The target is a BolA family transcriptional regulator from Acetobacteraceae.

Target sequence: MKRGDRIKAVLEDALHPSVLEIRDDSARHRHHAAMQTQAQQSRGPAQVGETHYHLHVVSSRFDGMKTLVRHRLVHDLLAEEFKTGLHALSLSLKGENQP

Starting nanobody sequence: QVQLVESGGGMVQPGGSLRLSCAASGFTFSSYDMSWVRRAPGKGPEWVSTIYKHGNSMSYAESVEGRFTISRDNAKNTLYLQMNSLKPEDTALYYCAKLSENPYSDDDAYWGQGTQVTVSS

A model of the two together, with the target as the first chain:
């Protein structure tokens, strides 16, 4: 099962989003020398993909939460992915009814 | 007492680069998630990036993804923000933030005085 599919399942279960967009952005980050060095040092899974994701999520679970709380919640939900090679997230997290 | 001192801001032309630093003291730096937050003229605070205390993981706002890189040096108690491909909309006062241990609360966040970044022709 791909990381994107696991992320989708976790976020759907926890947040019941009305909008969920998941994009693997890993190819855009392979160009940097620092990223190439990190990939060489992190040869465990030997993956150059599935390391950088953009997530756009609209959920009523975010209503009343300040932006930083939303971001920390999503990071915690994906803790297992960060243990196995997820390196970075780009986040757009919106509530249904703003406070 | 917690102290956060930001530096490295300045004036730069569009497409340019800057590296911000945040010197931290008064707490066990390696035990806390750290963030950069910015405030553009006439706007409220906008979260930019977070680097987490465990592992080498980070999160970025969509507006800076691919252009900014957050990092930390726990031996030097210093947080960094490498800003590349700067745009006029990146003009803001940039703050370093020490995040609370409780991820569901922002009441214990500490902020520095900020460092000004101005991107203009």
């Amino acid at each position: 099962m791909k990381r994107g599919d696991r992320i989708k399942a976790v976020l759907e279960d926890a947040l019941h989003p009305s909008v969920l967009e998941i994009r693997d952005d890993s190819a855009r980050h392979r160009h940097h020398a620092a990223m190439q060095t990190q990939a060489q040092q992190s040869r465990g899974p030997a993956q150059v993909g599935e390391t950088h994701y953009h997530l756009h999520v609209v959920s009523s679970r975010f209503d009343g939460m300040k932006t930083l709380v939303r971001h920390r919640l999503v990071h915690d939900l994906l803790a297992e992915e960060f243990k196995t090679g997820l390196h970075a997230l780009s986040l757009s997290l919106k509530g249904e009814n703003q406070p | 007492q917690v102290q956060l001192v930001e530096s490295g801001g300045g004036m730069v032309q569009p497409g340019g680069s800057l590296r911000l630093s945040c010197a931290a003291s008064g707490f066990t730096f390696s035990s806390y998630d750290m963030s950069w937050v910015r405030r553009a003229p006439g706007k409220g605070p906008e979260w930019v990036s977070t680097i987490y205390k465990h592992g080498n993981s980070m999160s970025y706002a969509e507006s800076v993804e691919g252009r900014f890189t957050i990092s930390r040096d726990n031996a030097k108690n210093t947080l960094y923000l490498q800003m590349n491909s700067l745009k006029p909309e990146d003009t803001a006062l940039y703050y370093c933030a020490k995040l609370s241990e409780n991820p569901y609360s922002d009441d214990d966040a500490y902020w520095g005085q900020g460092t000004q970044v101005t991107v203009s022709s």

Nothing here is measured; all structures and outcomes are computed predictions.

## Step 1: Asp106

With histidine in place of Asp106 in the binder's CDR3 loop, the complex shows essentially unchanged predicted binding. Neither version docks reliably, so contacts cannot be compared. The starting sequence remains the working design.

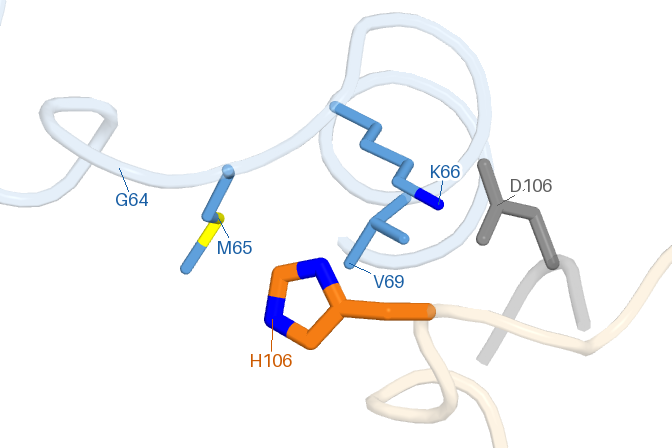
Binder Asp106 (old side chain, gray) and histidine (new, orange), with target Gly64, Met65, Lys66 and Val69 (blue). These views use one predicted model apiece and draw its polar contacts as dashes; the text follows the consensus of the predictions, so the two can differ.

## Step 2: Pro103

With tyrosine in place of Pro103 in CDR3, affinity is expected to increase. The binder now adopts a credible pose, although Tyr103 only grazes target Arg72, too little to explain the gain. Removing proline may free the loop to fit better. This variant becomes the working design.

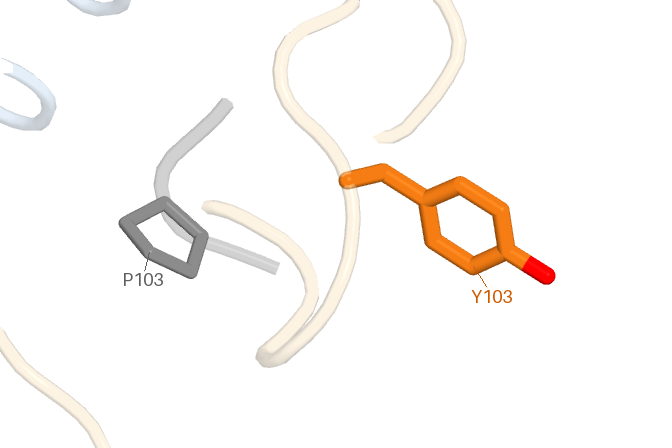
Tyrosine in place of Pro103, with the old binder overlaid on the new pose.

## Step 3: Lys53 and Met58

Predicted affinity for the CDR2 variant with arginine in place of Lys53 and isoleucine in place of Met58 goes down. Neither residue at 53 contacts the target consistently. Ile58 keeps the backbone hydrogen bonds to target His87 and Leu89 and still rests against Ala88, but loses packing with His87. That may contribute, though the mutations are not separated.

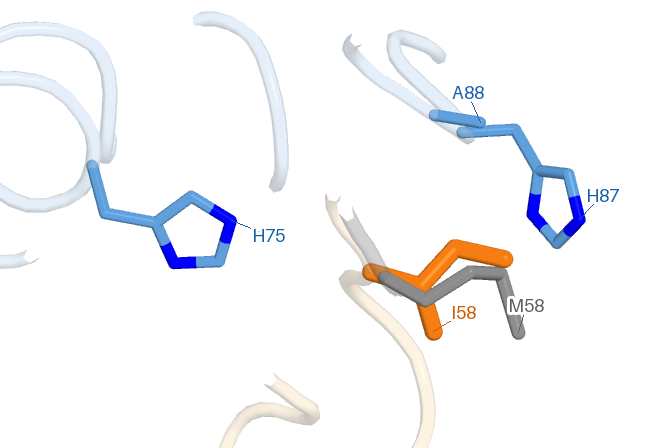
Isoleucine in place of Met58, with target His75, His87 and Ala88.

## Step 4: Ser35 and Tyr52

Once it has isoleucine in place of Ser35 (CDR1) and alanine in place of Tyr52 (CDR2), the binder is predicted to grip far more loosely than the working design does. Previously, Ser35 brushes target Leu68 and Tyr52 lies against target His75; now no reliable pose emerges. Losing the ring, crowding position 35, or both could be responsible.

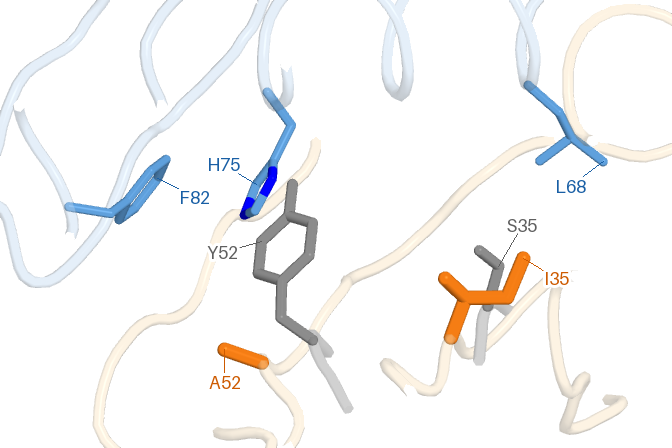
Alanine in place of Tyr52 and isoleucine in place of Ser35, with target Leu68, His75 and Phe82.

## Step 5: Asp106

With tyrosine in place of Asp106, the complex shows about the same modelled binding. A salt bridge to target Lys66 gives way to packing against Leu68, and the pose shifts. Binder Ser59, Glu65 and Tyr103 gain contacts while Trp47, Asn56 and Met58 lose some, apparently an even trade. The working design keeps Asp106.

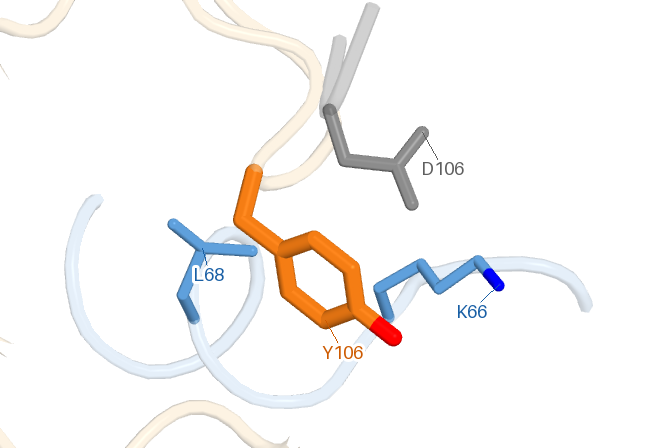
Tyrosine in place of Asp106, with target Lys66 and Leu68.

## Step 6: Met58

With tyrosine in place of Met58, affinity is expected to stay put. Tyr58 preserves methionine's backbone bonds and its packing against target His87 and Ala88, suggesting room for a ring. It adds a hydrogen bond to His87, and binder Tyr103 reaches target Leu73, without evident benefit. Met58 stays.

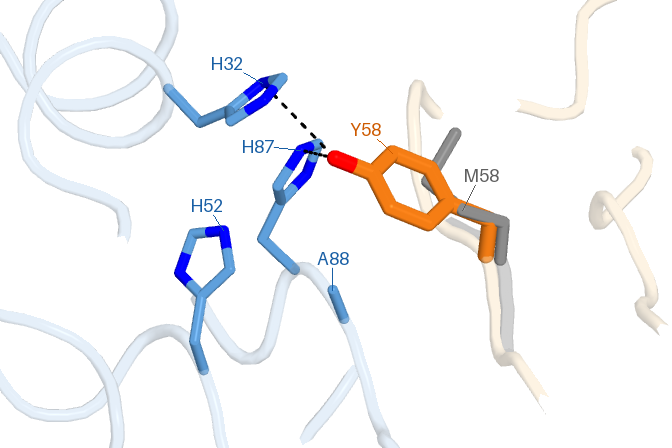
Tyrosine in place of Met58, with target His32, His52, His87 and Ala88.

## Step 7: Glu101

Predicted affinity for the variant with tyrosine in place of Glu101 in CDR3 goes down. A backbone hydrogen bond to target Arg72 dwindles to a glancing contact. The ring may reposition the loop, and losing a negative charge near arginine may also matter.

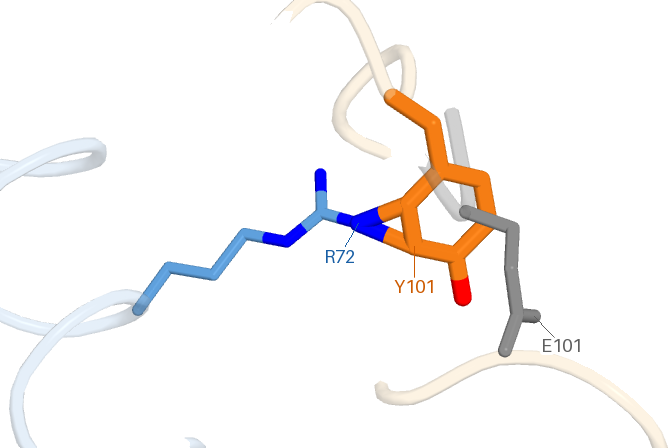
Tyrosine in place of Glu101, with target Arg72 and the old binder overlaid on the new pose.

## Step 8: Tyr52 and Ser59

Once CDR2 has leucine in place of Tyr52 and histidine in place of Ser59, the binder is predicted to hold the target much more loosely. The original residues sit against target His75 and Leu89, respectively, whereas the variant cannot be placed with confidence. Neither mutation can be singled out.

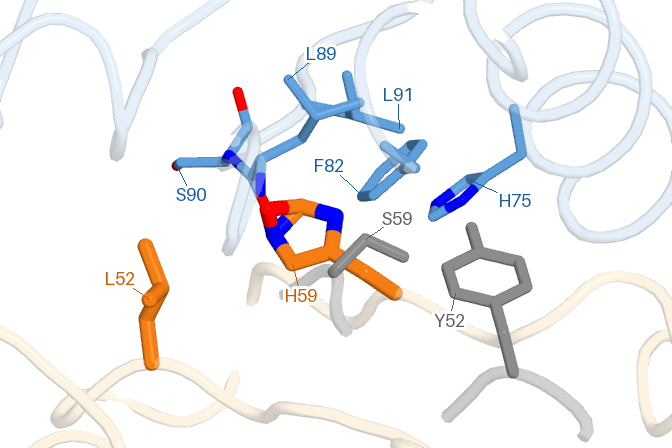
Histidine in place of Ser59 and leucine in place of Tyr52, with target His75, Phe82 and Leu89 to Leu91.

## Step 9: Met58 and Glu101

With phenylalanine in place of Met58 and tryptophan in place of Glu101, the complex shows impaired predicted binding. The mutations affect the binder's contacts with target His87 to Leu89 and with Arg72, and the pose becomes uncertain. The earlier tyrosine variants make position 101 the likelier cause, without proving it.

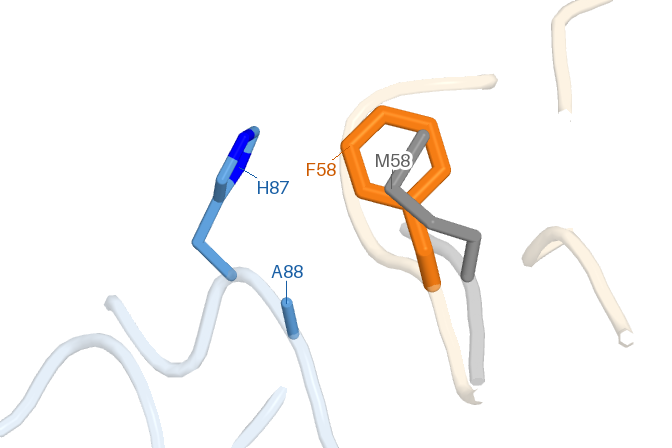
Phenylalanine in place of Met58, with target His87 and Ala88.

## Step 10: Asp106

With tryptophan in place of Asp106, affinity is expected to decrease. Like tyrosine, it exchanges target Lys66 for Leu68, and the binder loses backbone bonds to target His87 and packing against Leu91. Binder Asp33 gains a salt bridge to target Arg72. Since tyrosine is tolerated, the larger ring is a likelier problem than the lost charge alone.

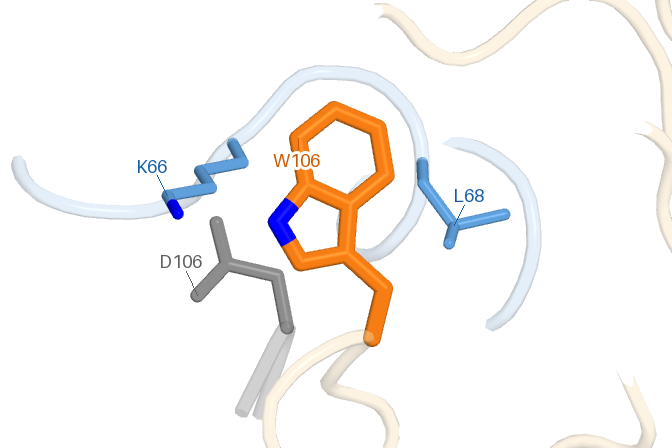
Tryptophan in place of Asp106, with target Lys66 and Leu68.

## Step 11: Leu99 and Asp106

Predicted affinity for the CDR3 variant with tryptophan in place of Leu99 and valine in place of Asp106 falls. In the working design, Leu99 nestles against target Leu68 and Arg72, and Asp106 pairs with target Lys66. The variant has no dependable pose. Tryptophan may be too bulky, but its effect is not isolated.

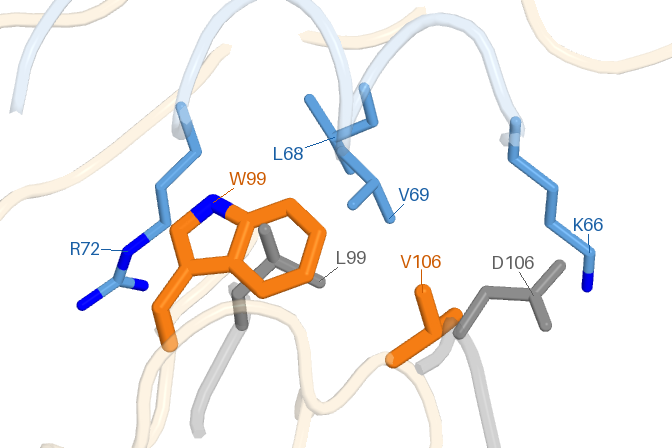
Tryptophan in place of Leu99 and valine in place of Asp106, with target Lys66, Leu68, Val69 and Arg72.

## Step 12: Tyr103

Once it has aspartate in place of Tyr103, the binder is predicted to grip more loosely. The light touch on target Arg72 disappears and no salt bridge replaces it, although binder Thr50 gains packing against target His75. This suggests that tyrosine offers something beyond the removal of proline.

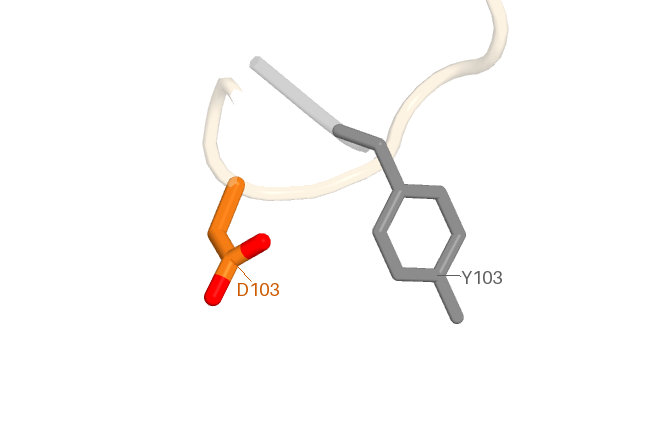
Aspartate in place of binder Tyr103.

## Step 13: Ser105

With valine in place of Ser105 in CDR3, the complex shows weaker modelled binding. Serine skims target Val69, while valine makes no lasting contact. So small a loss explains little; the branched side chain may suit the loop poorly.

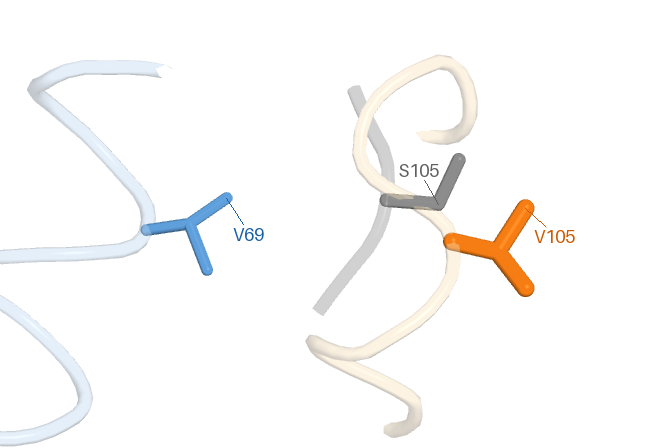
Valine in place of Ser105, with target Val69.

## Step 14: Asn56 and Ala109

With arginine in place of Asn56 (CDR2) and aspartate in place of Ala109 (CDR3), affinity is expected to increase greatly. Arg56 retains asparagine's backbone hydrogen bond to target His87. Where alanine has no stable contact, Asp109 forms a salt bridge with target Arg72.

Binder Pro45 now meets target Leu68, and binder Trp47 and Ser105 gain hydrogen bonds to target His71 and Arg72, respectively. Some packing against target Thr67 and Leu89 is lost, as is binder Ser100's bond to Arg72. The new charge pair plausibly drives the gain, but neither mutation is tested alone. Both enter the working design.

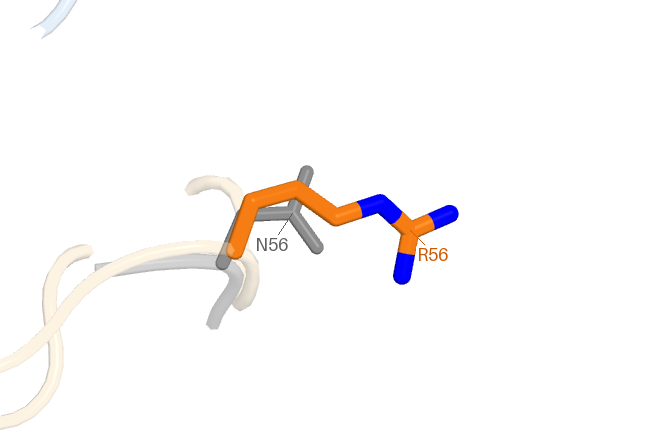
Arginine in place of binder Asn56.

## Step 15: Ser105

Predicted affinity for the variant with glycine in place of Ser105 drops sharply from that of the new working design. The backbone hydrogen bond to target Arg72 vanishes, leaving no persistent contact here. Glycine's flexibility may unsettle the loop shape that the bond requires.

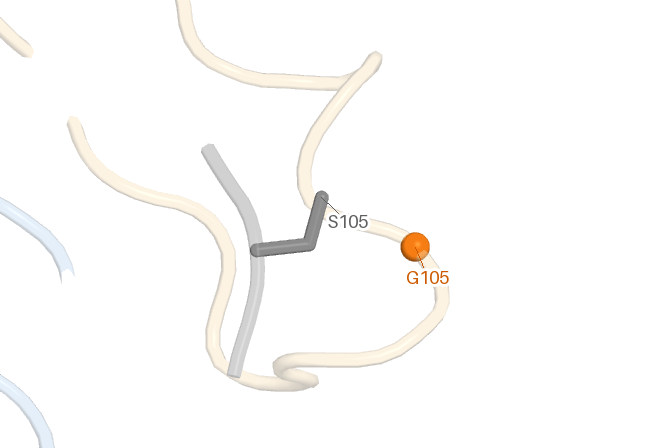
Glycine in place of Ser105, with the old binder overlaid on the new pose.

## Step 16: Met58 and Ser59

Once it has phenylalanine in place of Met58 and tryptophan in place of Ser59, the binder is predicted to grip far more loosely. Met58 pairs with the target backbone at His87 and Leu89, while Ser59 lightly touches target Phe82, Leu89 and Leu91. The variant docks unreliably, perhaps because the added bulk obstructs this pairing.

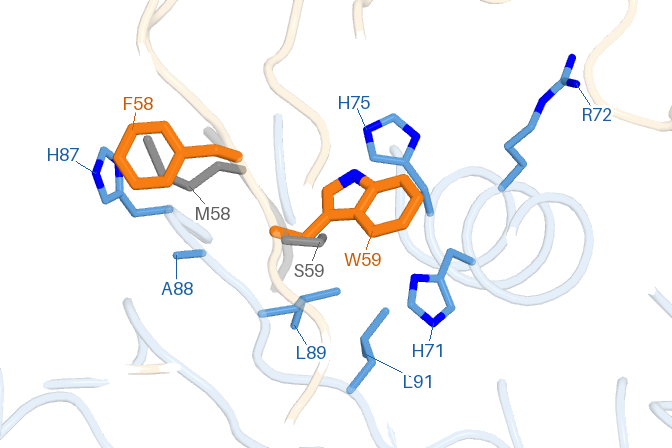
Phenylalanine in place of Met58 and tryptophan in place of Ser59, with target residues including His71, His75, His87 and Leu89.

## Step 17: Ser57 and Asp109

With leucine in place of Ser57 (CDR2) and phenylalanine in place of Asp109, the complex shows severely impaired predicted binding. Ser57 fits against target Phe82 and His87, where leucine may be cramped, and phenylalanine cannot form the salt bridge to target Arg72. No trustworthy pose remains, and either mutation could be responsible.

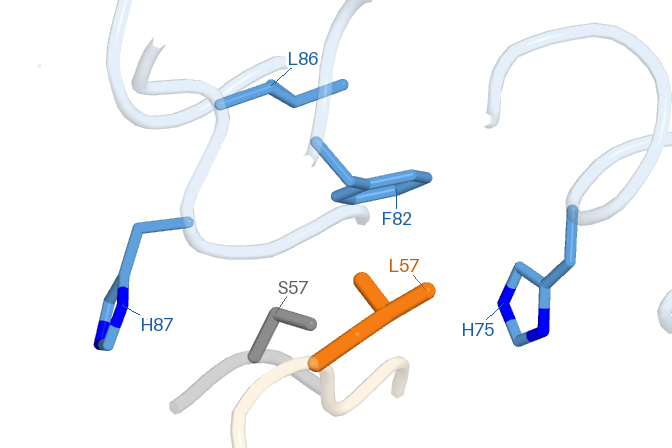
Leucine in place of Ser57, with target His75, Phe82, Leu86 and His87.

## Step 18: Leu99

With isoleucine in place of Leu99, affinity is expected to decrease steeply. The side chain's packing moves from target Arg72 to Leu68. Binder Pro45 loses its contact with Leu68, and binder Trp47 and Thr50 lose hydrogen bonds to target His71. Because the two residues are isomers, shape appears to matter more here than hydrophobicity alone.

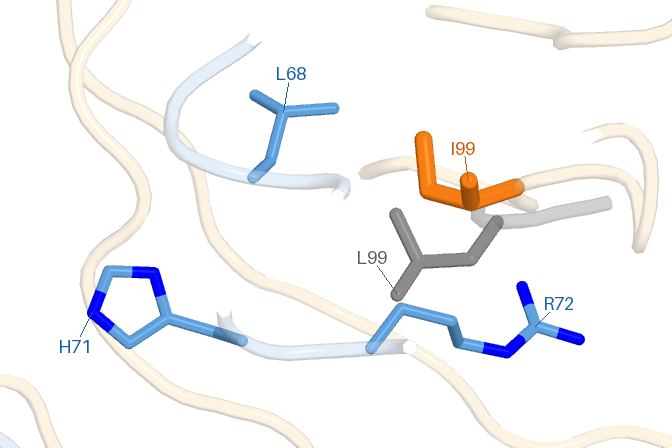
Isoleucine in place of Leu99, with target Leu68, His71 and Arg72.

## Step 19: Met58

Predicted affinity for the variant with alanine in place of Met58 falls sharply. Alanine could in principle keep the backbone bonds, yet the pose becomes uncertain. Packing against both target His87 and Ala88, which methionine and tyrosine supply, probably steadies that pairing.

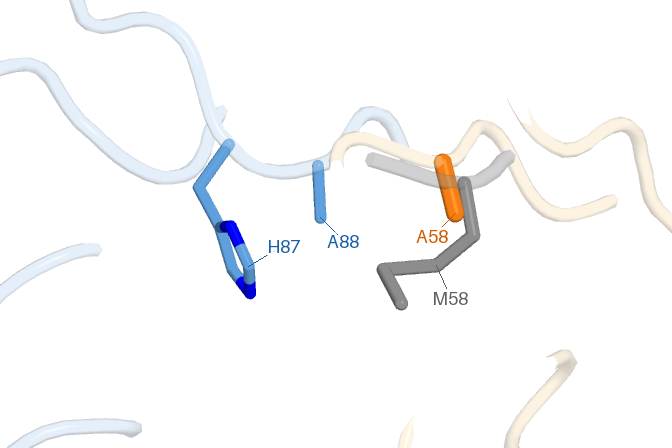
Alanine in place of Met58, with target His87 and Ala88.

## The resulting design

The best design comes from step 14, with arginine in place of Asn56, tyrosine in place of Pro103 and aspartate in place of Ala109. Its predicted binding is far better than that of the starting nanobody, and its interface is modelled with confidence.

Final sequence: QVQLVESGGGMVQPGGSLRLSCAASGFTFSSYDMSWVRRAPGKGPEWVSTIYKHGRSMSYAESVEGRFTISRDNAKNTLYLQMNSLKPEDTALYYCAKLSENYYSDDDDYWGQGTQVTVSS

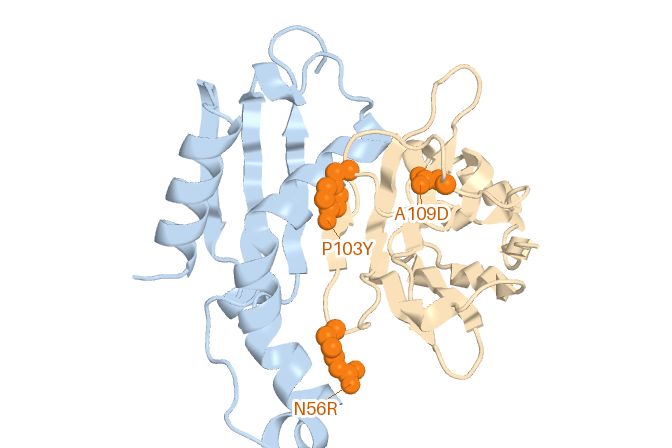
The final complex, with the target pale blue, the binder pale orange and the mutated side chains as orange spheres.

## What the predictions favor

The predictions favor a binder that pairs its backbone with the target's strand region while covering the nearby helix. Binder Met58, Tyr60 and Glu62 hydrogen-bond along the backbone of target His87, Leu89 and Leu91, with methionine or tyrosine suiting position 58. Binder Tyr52 lays a ring against target His75 and Phe82, the small Ser57 fits beside Phe82, and binder Glu65 pairs with target Arg28.

On the helix, target Leu68 takes hydrophobic framework partners: Val37, Pro45, Trp47 and Trp111. Target His71 hydrogen-bonds with binder Trp47 and Thr50. CDR3 surrounds target Arg72 with leucine at 99, aspartate at 109, backbone bonds involving Asn102 and Ser105, and tyrosine at 103, which also hydrogen-bonds to target Asp76. Binder Asp106 pairs with target Lys66, though tyrosine is tolerated there in an earlier design.

The predictions argue against alanine at binder position 58, isoleucine at 99, tyrosine at 101, proline or aspartate at 103, glycine or valine at 105, and tryptophan at 106. Removing the ring at 52, enlarging Ser57 or Ser59, and losing the acid at 109 also look unfavorable, although that evidence comes only from paired mutations.